Antibody edits against a bacterial DUF2274 protein

The target is a bacterial DUF2274 domain-containing protein. The modelled site spans helical segments and loops, mixing charged, aromatic and aliphatic side chains.

Target sequence: MDVDETRPGEFRVTVSEGKSRSTHTVTVDPAYARRLGGDAVDAAALVRRSFEFLLEREPKESILGTFALPVIGRYFPEYEREIARRLGG

Starting antibody Fv: VH: EVQLLESGGGLVQPGGSLRLSCAASGFEFYKYGMNWVRQAPGKGLEWVSSIFWSGDDTYYADSLKGRFTISRDNSKNTLYLQMNSLRAEDTAVYYCARARFFYINIWGQGTLVTVSS VL: QSVLTQPPSASGTPGQRVTISCTGTSSINLDGEDVSWYQQLPGTAPKLLIYGNNPSPSGVPNRFSGSKSGTSASLAISGLRSEDFADYYCGTLDLTLFTRVFGGGTRLEIK

This is the structural model for those sequences.
């Protein structure tokens, strides 16, 4: 999985599985990122951990093509708690 | 196994009210967004409403004009649709549906609502 | 109201390949939105068939596939069988409004 910041607060996530790949555009508000991971949070790492969380639960093809990061928590009640834990440990 | 079972359909007069229920089993209901989708006799599918896992985020088709209310009780694994000011065009089979992201992956069997004088 | 347009009917003979189109209107642009397909056998509830540009979800025969180009999406069915007689619907989610819309449906006849 590749996570590239294409412009400030916008990330391209590429997920490859054998010959198939999916591409996703994720936007991250800095205030939201700091709420989850603290003042020193790495937004690219937050996006990476978030896609690891999603891929444990969904195939890459089912994940939204374009979305803001907080949308994950609207679909998965455990998301924000789990991601904060994974960033801290 | 995952199941959705609708109930509460029946015959109702125009202007009346009806409450549909959907009993969910075989999965962790509180983790999923839920939808109502209807199908008038001989017609296509029409999305009615959706509700996110918390119960606080609700969305409705414009055609309902504020007459329907979606709700859920996560402690009872139950989805509801309160239908008020019913009209003949609301006659349809109403499906309970479980969604993830852009698609609906589980459908109930449906319950028939008939609005007729 | 946003509309997804599908041909009202399609037909084929056993073993043939058929495609069913789904086209957005000016009020819905499929470009940048994900599309799903549903099969409804006579007298039954719909079921999920395809999501996204995925050749086959788990439990769906790989002769069903989906594709999307521009404002149009297609469901392809190869190796047609008599059990494929059904209505097929496309659907999408508006990520800004979180509303859903379905196409009008396509009745597939197997001759």
């Amino acid at each position: 999985m590749d996570v590239d910041e294409t412009r400030p607060g916008e990330f391209r996530v590429t997920v490859s599985e054998g010959k198939s790949r999916s591409t996703h555009t994720v936007t991250v508000d800095p205030a939201y990122a700091r709420r989850l991971g603290g003042d020193a949070v790495d937004a690219a790492a937050l996006v990476r951990r978030s896609f690891e969380f999603l891929l444990e639960r969904e195939p890459k093809e089912s994940i939204l093509g374009t979305f803001a990061l907080p949308v994950i928590g609207r679909y998965f009640p455990e998301y924000e708690r789990e991601i904060a834990r994974r960033l801290g440990g | 196994e995952v199941q959705l079972l609708e109930s509460g359909g029946g015959l109702v007069q125009p202007g009346g009210s009806l409450r549909l229920s959907c009993a969910a089993s075989g999965f962790e209901f509180y983790k999923y967004g839920m939808n109502w989708v209807r199908q008038a006799p001989g017609k296509g599918l029409e999305w009615v409403s959706s509700i996110f896992w918390s119960g606080d985020d609700t969305y409705y088709a414009d055609s309902l004009k504020g007459r329907f209310t979606i709700s859920r009780d996560n402690s009872k694994n139950t989805l509801y649709l309160q239908m008020n000011s019913l009209r003949a065009e609301d006659t349809a089979v109403y499906y309970c549906a479980r969604a993830r992201f852009f698609y609906i992956n589980i459908w109930g069997q449906g319950t028939l609502v008939t609005v007729s004088s | 109201q946003s509309v997804l347009t599908q041909p009202p009917s399609a037909s084929g003979t056993p073993g043939q390949r058929v495609t069913i189109s789904c086209t957005g209107t000016s009020s819905i642009n499929l470009d940048g939105e994900d599309v799903s397909w549903y099969q409804q056998l006579p007298g039954t509830a719909p079921k999920l068939l395809i999501y996204g540009n995925n050749p086959s979800p788990s439990g769906v025969p790989n002769r069903f596939s989906g594709s999307k180009s521009g404002t149009s999406a297609s469901l392809a069915i190869s190796g047609l069988r008599s059990e494929d007689f059904a209505d097929y619907y496309c659907g999408t989610l508006d990520l800004t409004l979180f509303t859903r819309v379905f196409g009008g449906g396509t009745r597939l006849e197997i001759k």

Numbering is sequential along each chain, not by an antibody scheme. Initially, heavy-chain CDR-H2 meets target G73, R74, Y75 and P77, while CDR-H3 covers target E58, S62 to L64, Y75 and F76. The light chain lies mainly along target P59 to G65.

Every structure and effect here comes from a computed assessment of the interface, not from measurement. Each design is compared with the parent sequence, meaning the best one so far.

1. What does heavy-chain Y103I with light-chain I28F do? The predicted effect is strongly positive, and both edits are carried forward. In CDR-H3, isoleucine keeps the tyrosine's contact with target S62 but gives up its hydrogen bond to target E58. Light-chain position 28, in CDR-L1, has no stable target contact before or after. These contacts do not explain the gain, and neither edit can be credited alone.

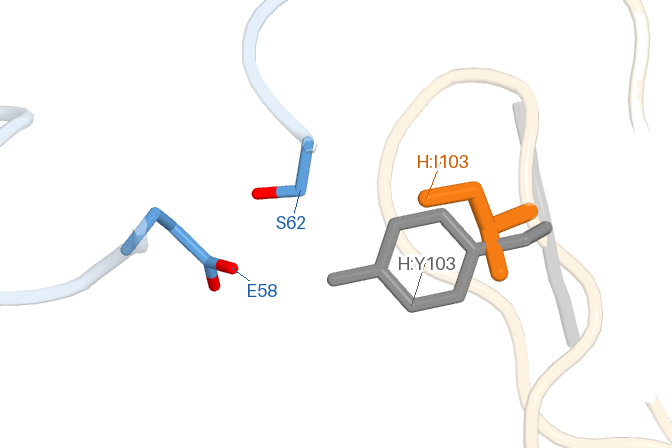
Heavy-chain Y103I beside target E58 and S62, with the old side chain gray, the new one orange and target residues blue. Only one of the repeated predictions is pictured each time, with dashes for its possible hydrogen bonds; only those that persist from model to model count as bonds in the text.

2. How does heavy-chain F52M/W53Q fare? It ranks far worse than the parent sequence. In CDR-H2, methionine retains target Y75 but loses target R74. Glutamine trades tryptophan's hydrogen bonds to the target G73 and R74 backbone for one to the Y75 backbone. The salt bridge from heavy-chain D57 to target R74 also disappears, suggesting that the rings help position this arginine.

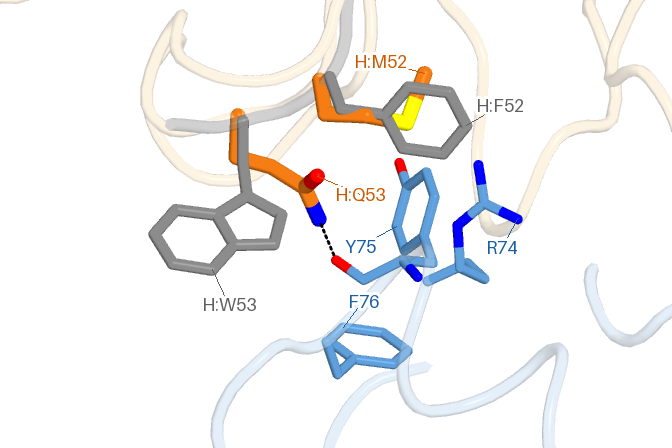
Heavy-chain F52M/W53Q near target R74, Y75 and F76, with the old binder laid onto the new pose.

3. What follows from heavy-chain F52I with light-chain L95Y? The pair is computed to be highly unfavorable. Isoleucine only grazes target R74, where phenylalanine lay against both R74 and Y75, and heavy-chain W53 loses its bond to the target R74 backbone. In CDR-L3, tyrosine contacts target T66 in place of L64.

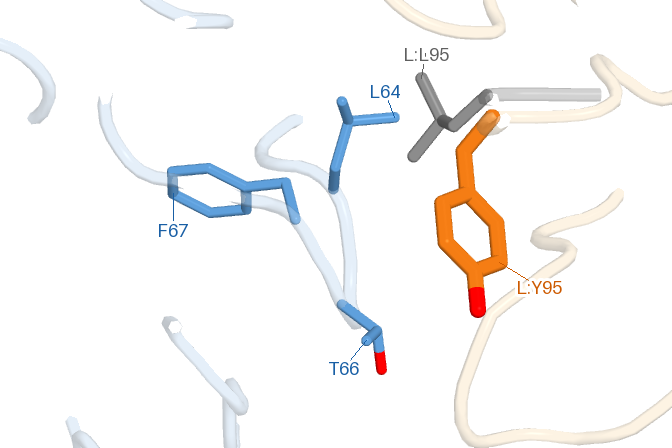
Light-chain L95Y with target L64, T66 and F67.

4. Where does light-chain G32T/F98Y rank? It comes out about level, and the parent sequence stays. The CDR-L1 edit removes a faint contact with target T66. In CDR-L3, tyrosine keeps target R74 but not Y75, while heavy-chain F101 gains target L54. These small changes may offset one another.

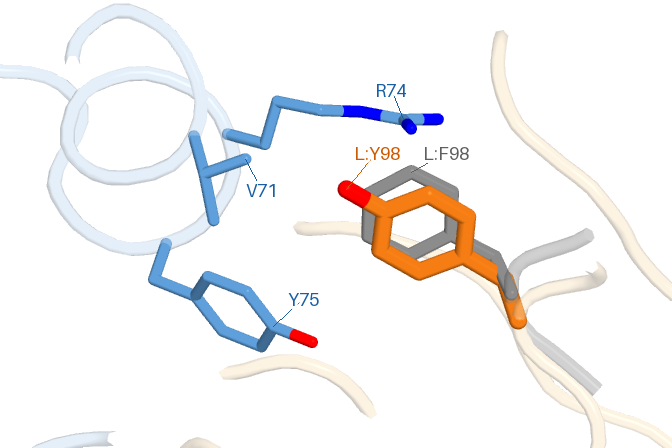
Light-chain F98Y with target V71, R74 and Y75.

5. What is the effect of heavy-chain F102M with light-chain F98L? It is predicted to be strongly deleterious. The heavy-chain ring rested on target S62 and the light-chain ring on target R74 and Y75, but their replacements only skim these residues. Heavy-chain R100 also loses a hydrogen bond to the target Y75 backbone. Broad rings may fill these spaces better.

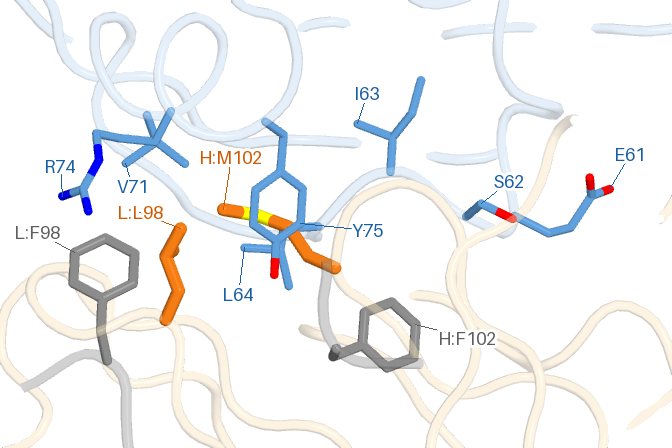
Heavy-chain F102M and light-chain F98L with target E61 to L64, V71, R74 and Y75.

6. How does heavy-chain W53R/S54N compare? It scores far below the parent sequence. Arginine forms a salt bridge with target E78 but lacks tryptophan's bonds to the target G73 and R74 backbone, and heavy-chain position 54 still makes no lasting contact. The pose shifts, and new hydrogen bonds to target Y75 and R57 apparently fail to compensate.

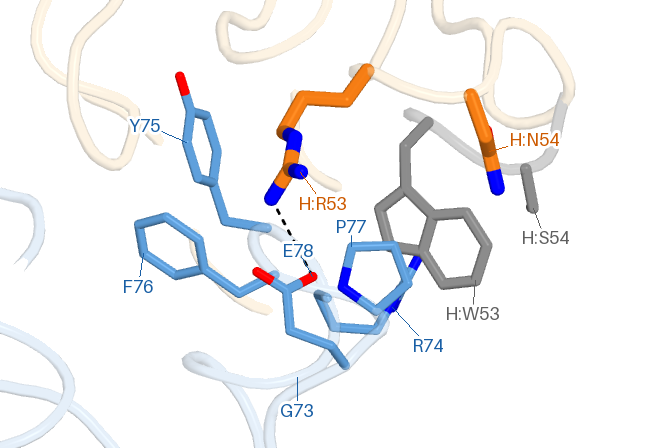
Heavy-chain W53R/S54N with target G73 to E78.

7. What happens with heavy-chain Y30S/F102Y? The design ranks better and becomes the parent sequence. The CDR-H3 tyrosine preserves the ring's contact with target S62 and adds a hydrogen bond to the target E61 backbone, presumably through its hydroxyl. Heavy-chain position 30, in CDR-H1, has no stable contact in either design. The new bond is a plausible cause, though the edits are not tested separately.

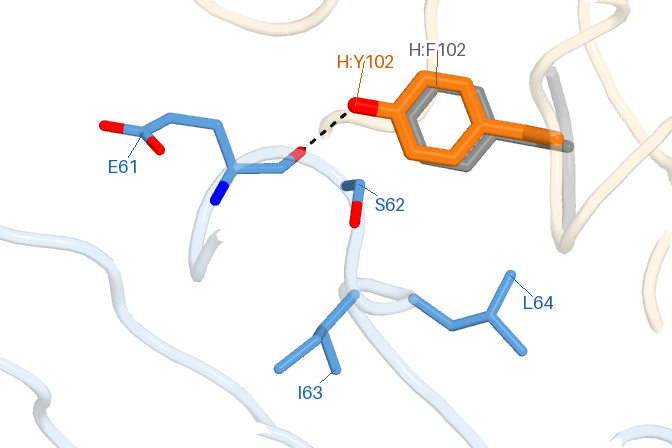
Heavy-chain F102Y with target E61 to L64.

8. What comes of heavy-chain D57R with light-chain G32N? The predicted effect is strongly negative. The aspartate formed a salt bridge with target R74, whereas the glycine only brushed target G65 and T66. The new complex cannot be modelled reliably, so repulsion between the two arginines is only an inference.

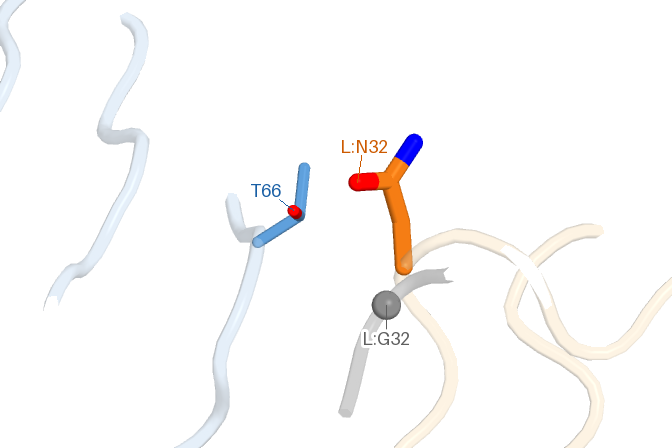
Light-chain G32N near target T66, with the variant laid onto the earlier design's pose.

9. How does heavy-chain R100G with light-chain G52K perform? It ranks far worse. Glycine removes the CDR-H3 arginine's salt bridge with target E58, its bond to the target Y75 backbone and its contact with target F76. The CDR-L2 lysine makes only glancing contacts, and heavy-chain Y102 loses its bond to target E61. A new salt bridge between heavy-chain K31 and target E78 seems a poor exchange.

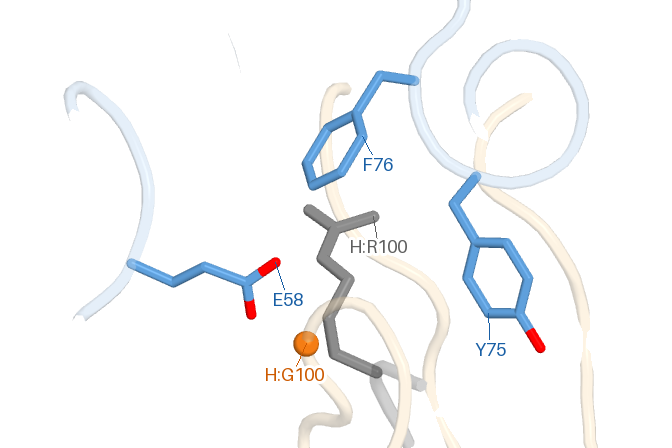
Heavy-chain R100G with target E58, Y75 and F76.

10. What does heavy-chain W53R/A99S bring? The result is computed to be very unfavorable. Arginine reaches target E78 and the Y75 backbone, but the bonds to target G73 and R74 are gone, and heavy-chain R100 loses hold of target Y75. Heavy-chain position 99, in CDR-H3, has no consistent contact either way, which points tentatively to the missing tryptophan.

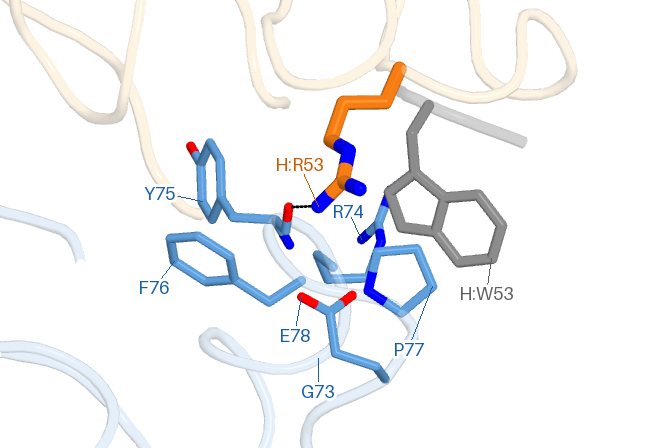
Heavy-chain W53R with target G73 to E78.

11. Where does heavy-chain W53Q with light-chain P55N land? It scores far below the parent sequence. There, tryptophan bonds to the target backbone and lies against target Y75 and P77, while the CDR-L2 proline touches target E61. The new pose is too uncertain to show what replaces these contacts.

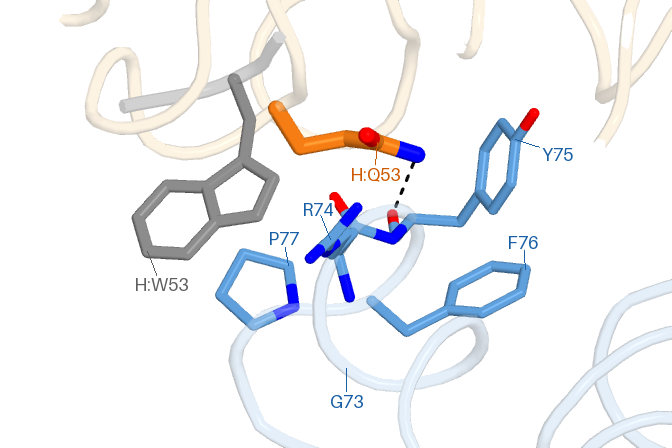
Heavy-chain W53Q with target G73 to P77.

12. What is expected of heavy-chain Y59W/Y102I? The pair is predicted to be highly deleterious. Both edits remove a hydrogen-bonding tyrosine, one in CDR-H2 facing target R74 and one in CDR-H3 facing the target E61 backbone. Losing those hydroxyls may matter, but no dependable pose emerges to confirm it.

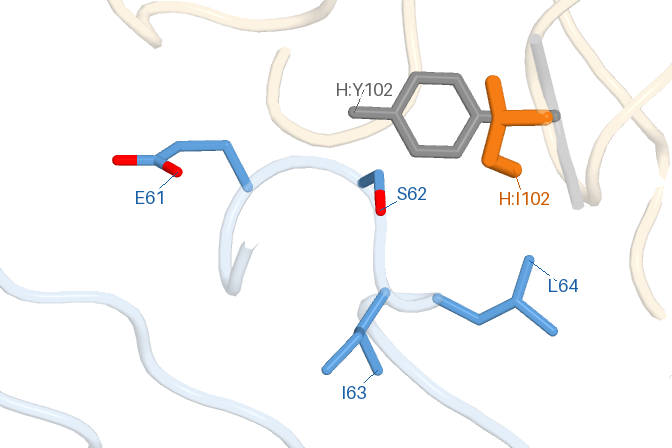
Heavy-chain Y102I near target E61 to L64, with the variant laid onto the earlier design's pose.

13. How does heavy-chain F52H with light-chain G52F turn out? It ranks far worse. Histidine touches target R74 and bonds to its backbone, but both this position and light-chain F98 lose target Y75. The new light-chain ring meets target S22 and E61, where glycine only grazed E61. Covering target Y75 may be worth more than these additions.

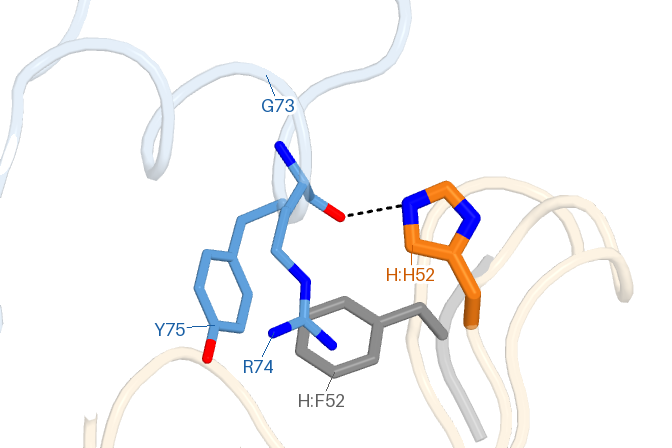
Heavy-chain F52H with target G73, R74 and Y75.

14. What does heavy-chain F52D/W53L do? Its predicted effect is strongly negative. Aspartate keeps neither of phenylalanine's contacts with target R74 and Y75. Leucine, whose side chain cannot form hydrogen bonds, retains only target P77. Heavy-chain R100 and light-chain F98 also stop resting against target Y75, probably leaving it poorly enclosed.

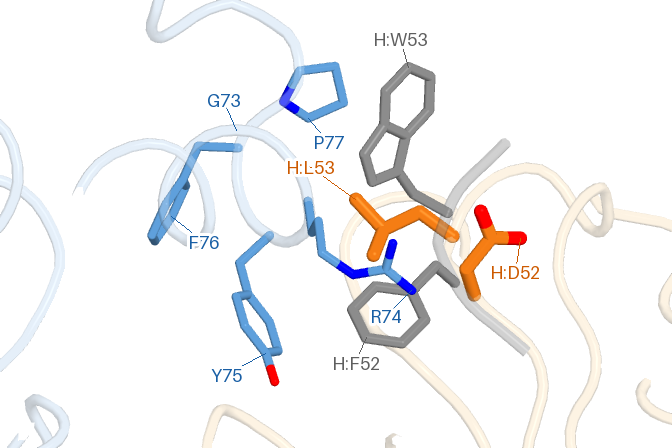
Heavy-chain F52D/W53L with target G73 to P77.

15. How does heavy-chain W53Y with light-chain L95T compare? It is predicted to be roughly neutral and is not carried forward. Tyrosine keeps the bond to the target G73 backbone and lies against target R74, Y75 and P77, though the R74 backbone bond goes. Threonine keeps target L64 and adds a bond to the target T66 backbone. Another hydrogen-bonding ring appears able to replace tryptophan, although the light-chain edit could mask a cost.

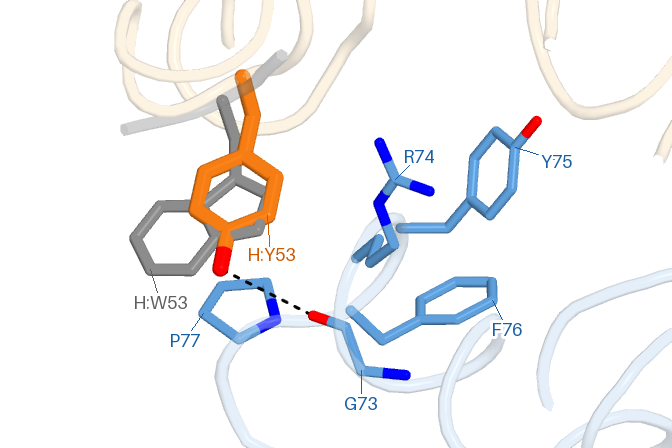
Heavy-chain W53Y with target G73 to P77.

16. What results from heavy-chain F52S with light-chain D34P? The combination is computed to be highly unfavorable. Serine lacks the ring that covered target R74 and Y75, and proline in CDR-L1 lacks the carboxylate that presumably bonded to the target G65 backbone. Either loss could contribute, but the antibody's placement is too uncertain to tell.

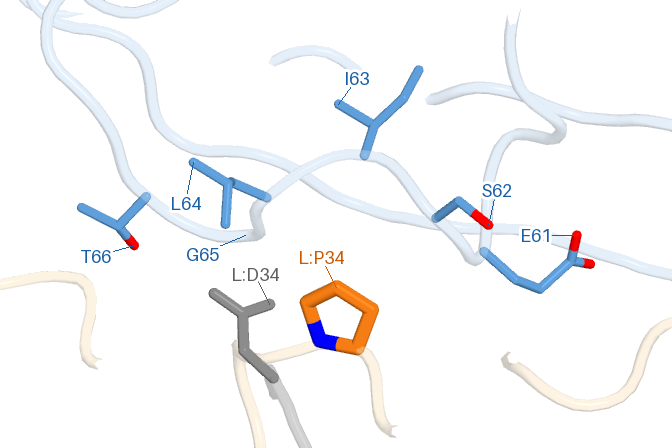
Light-chain D34P near target E61 to T66, with the variant laid onto the earlier design's pose.

17. Where does heavy-chain F52M/W53R stand? It scores far below the parent sequence. Methionine keeps target Y75 but not R74, and arginine bonds to the target Y75 backbone instead of G73 and R74. Heavy-chain R100 loses target Y75 and F76, suggesting that CDR-H2 edits can also unsettle CDR-H3.

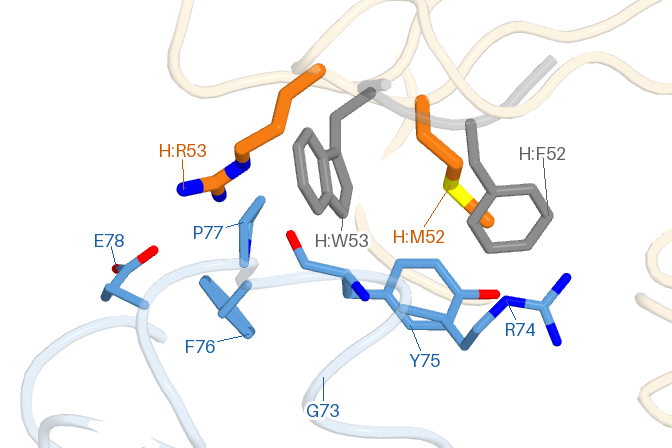
Heavy-chain F52M/W53R with target G73 to E78.

The best overall is design 7, which carries heavy-chain Y30S/F102Y/Y103I and light-chain I28F and ranks far better than the start.

Final sequence: VH: EVQLLESGGGLVQPGGSLRLSCAASGFEFSKYGMNWVRQAPGKGLEWVSSIFWSGDDTYYADSLKGRFTISRDNSKNTLYLQMNSLRAEDTAVYYCARARFYIINIWGQGTLVTVSS VL: QSVLTQPPSASGTPGQRVTISCTGTSSFNLDGEDVSWYQQLPGTAPKLLIYGNNPSPSGVPNRFSGSKSGTSASLAISGLRSEDFADYYCGTLDLTLFTRVFGGGTRLEIK

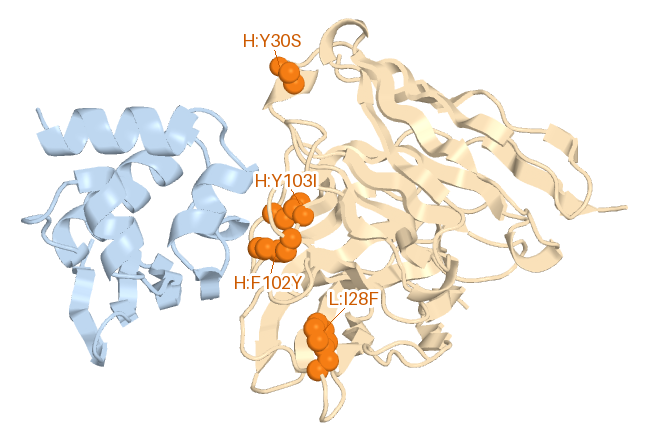
The final complex, with the target pale blue, the binder pale orange and side chains that differ from the start as orange spheres.

The predictions favor aromatic cover around target R74 and Y75: phenylalanine at heavy-chain 52, tryptophan or possibly tyrosine at heavy-chain 53, and phenylalanine or tyrosine at light-chain 98. They also favor matched polar partners, with heavy-chain D57 and Y59 at target R74 and heavy-chain R100 at target E58.

Along target P59 to G65, the preferred design uses heavy-chain Y102 and light-chain D34 for hydrogen bonds to the backbone. Heavy-chain F101 and I103 and light-chain Y51, P55 and L95 supply close packing, though heavy-chain F101 and light-chain Y51 are never varied.

Because the edits come in pairs, single-position preferences remain inferences. The predictions argue against smaller or polar residues at heavy-chain 52, nonaromatic residues at heavy-chain 53 and 102 or light-chain 98, and giving up the salt bridges to target R74 and E58. A new salt bridge to target E78 rescues none of the designs in which it appears.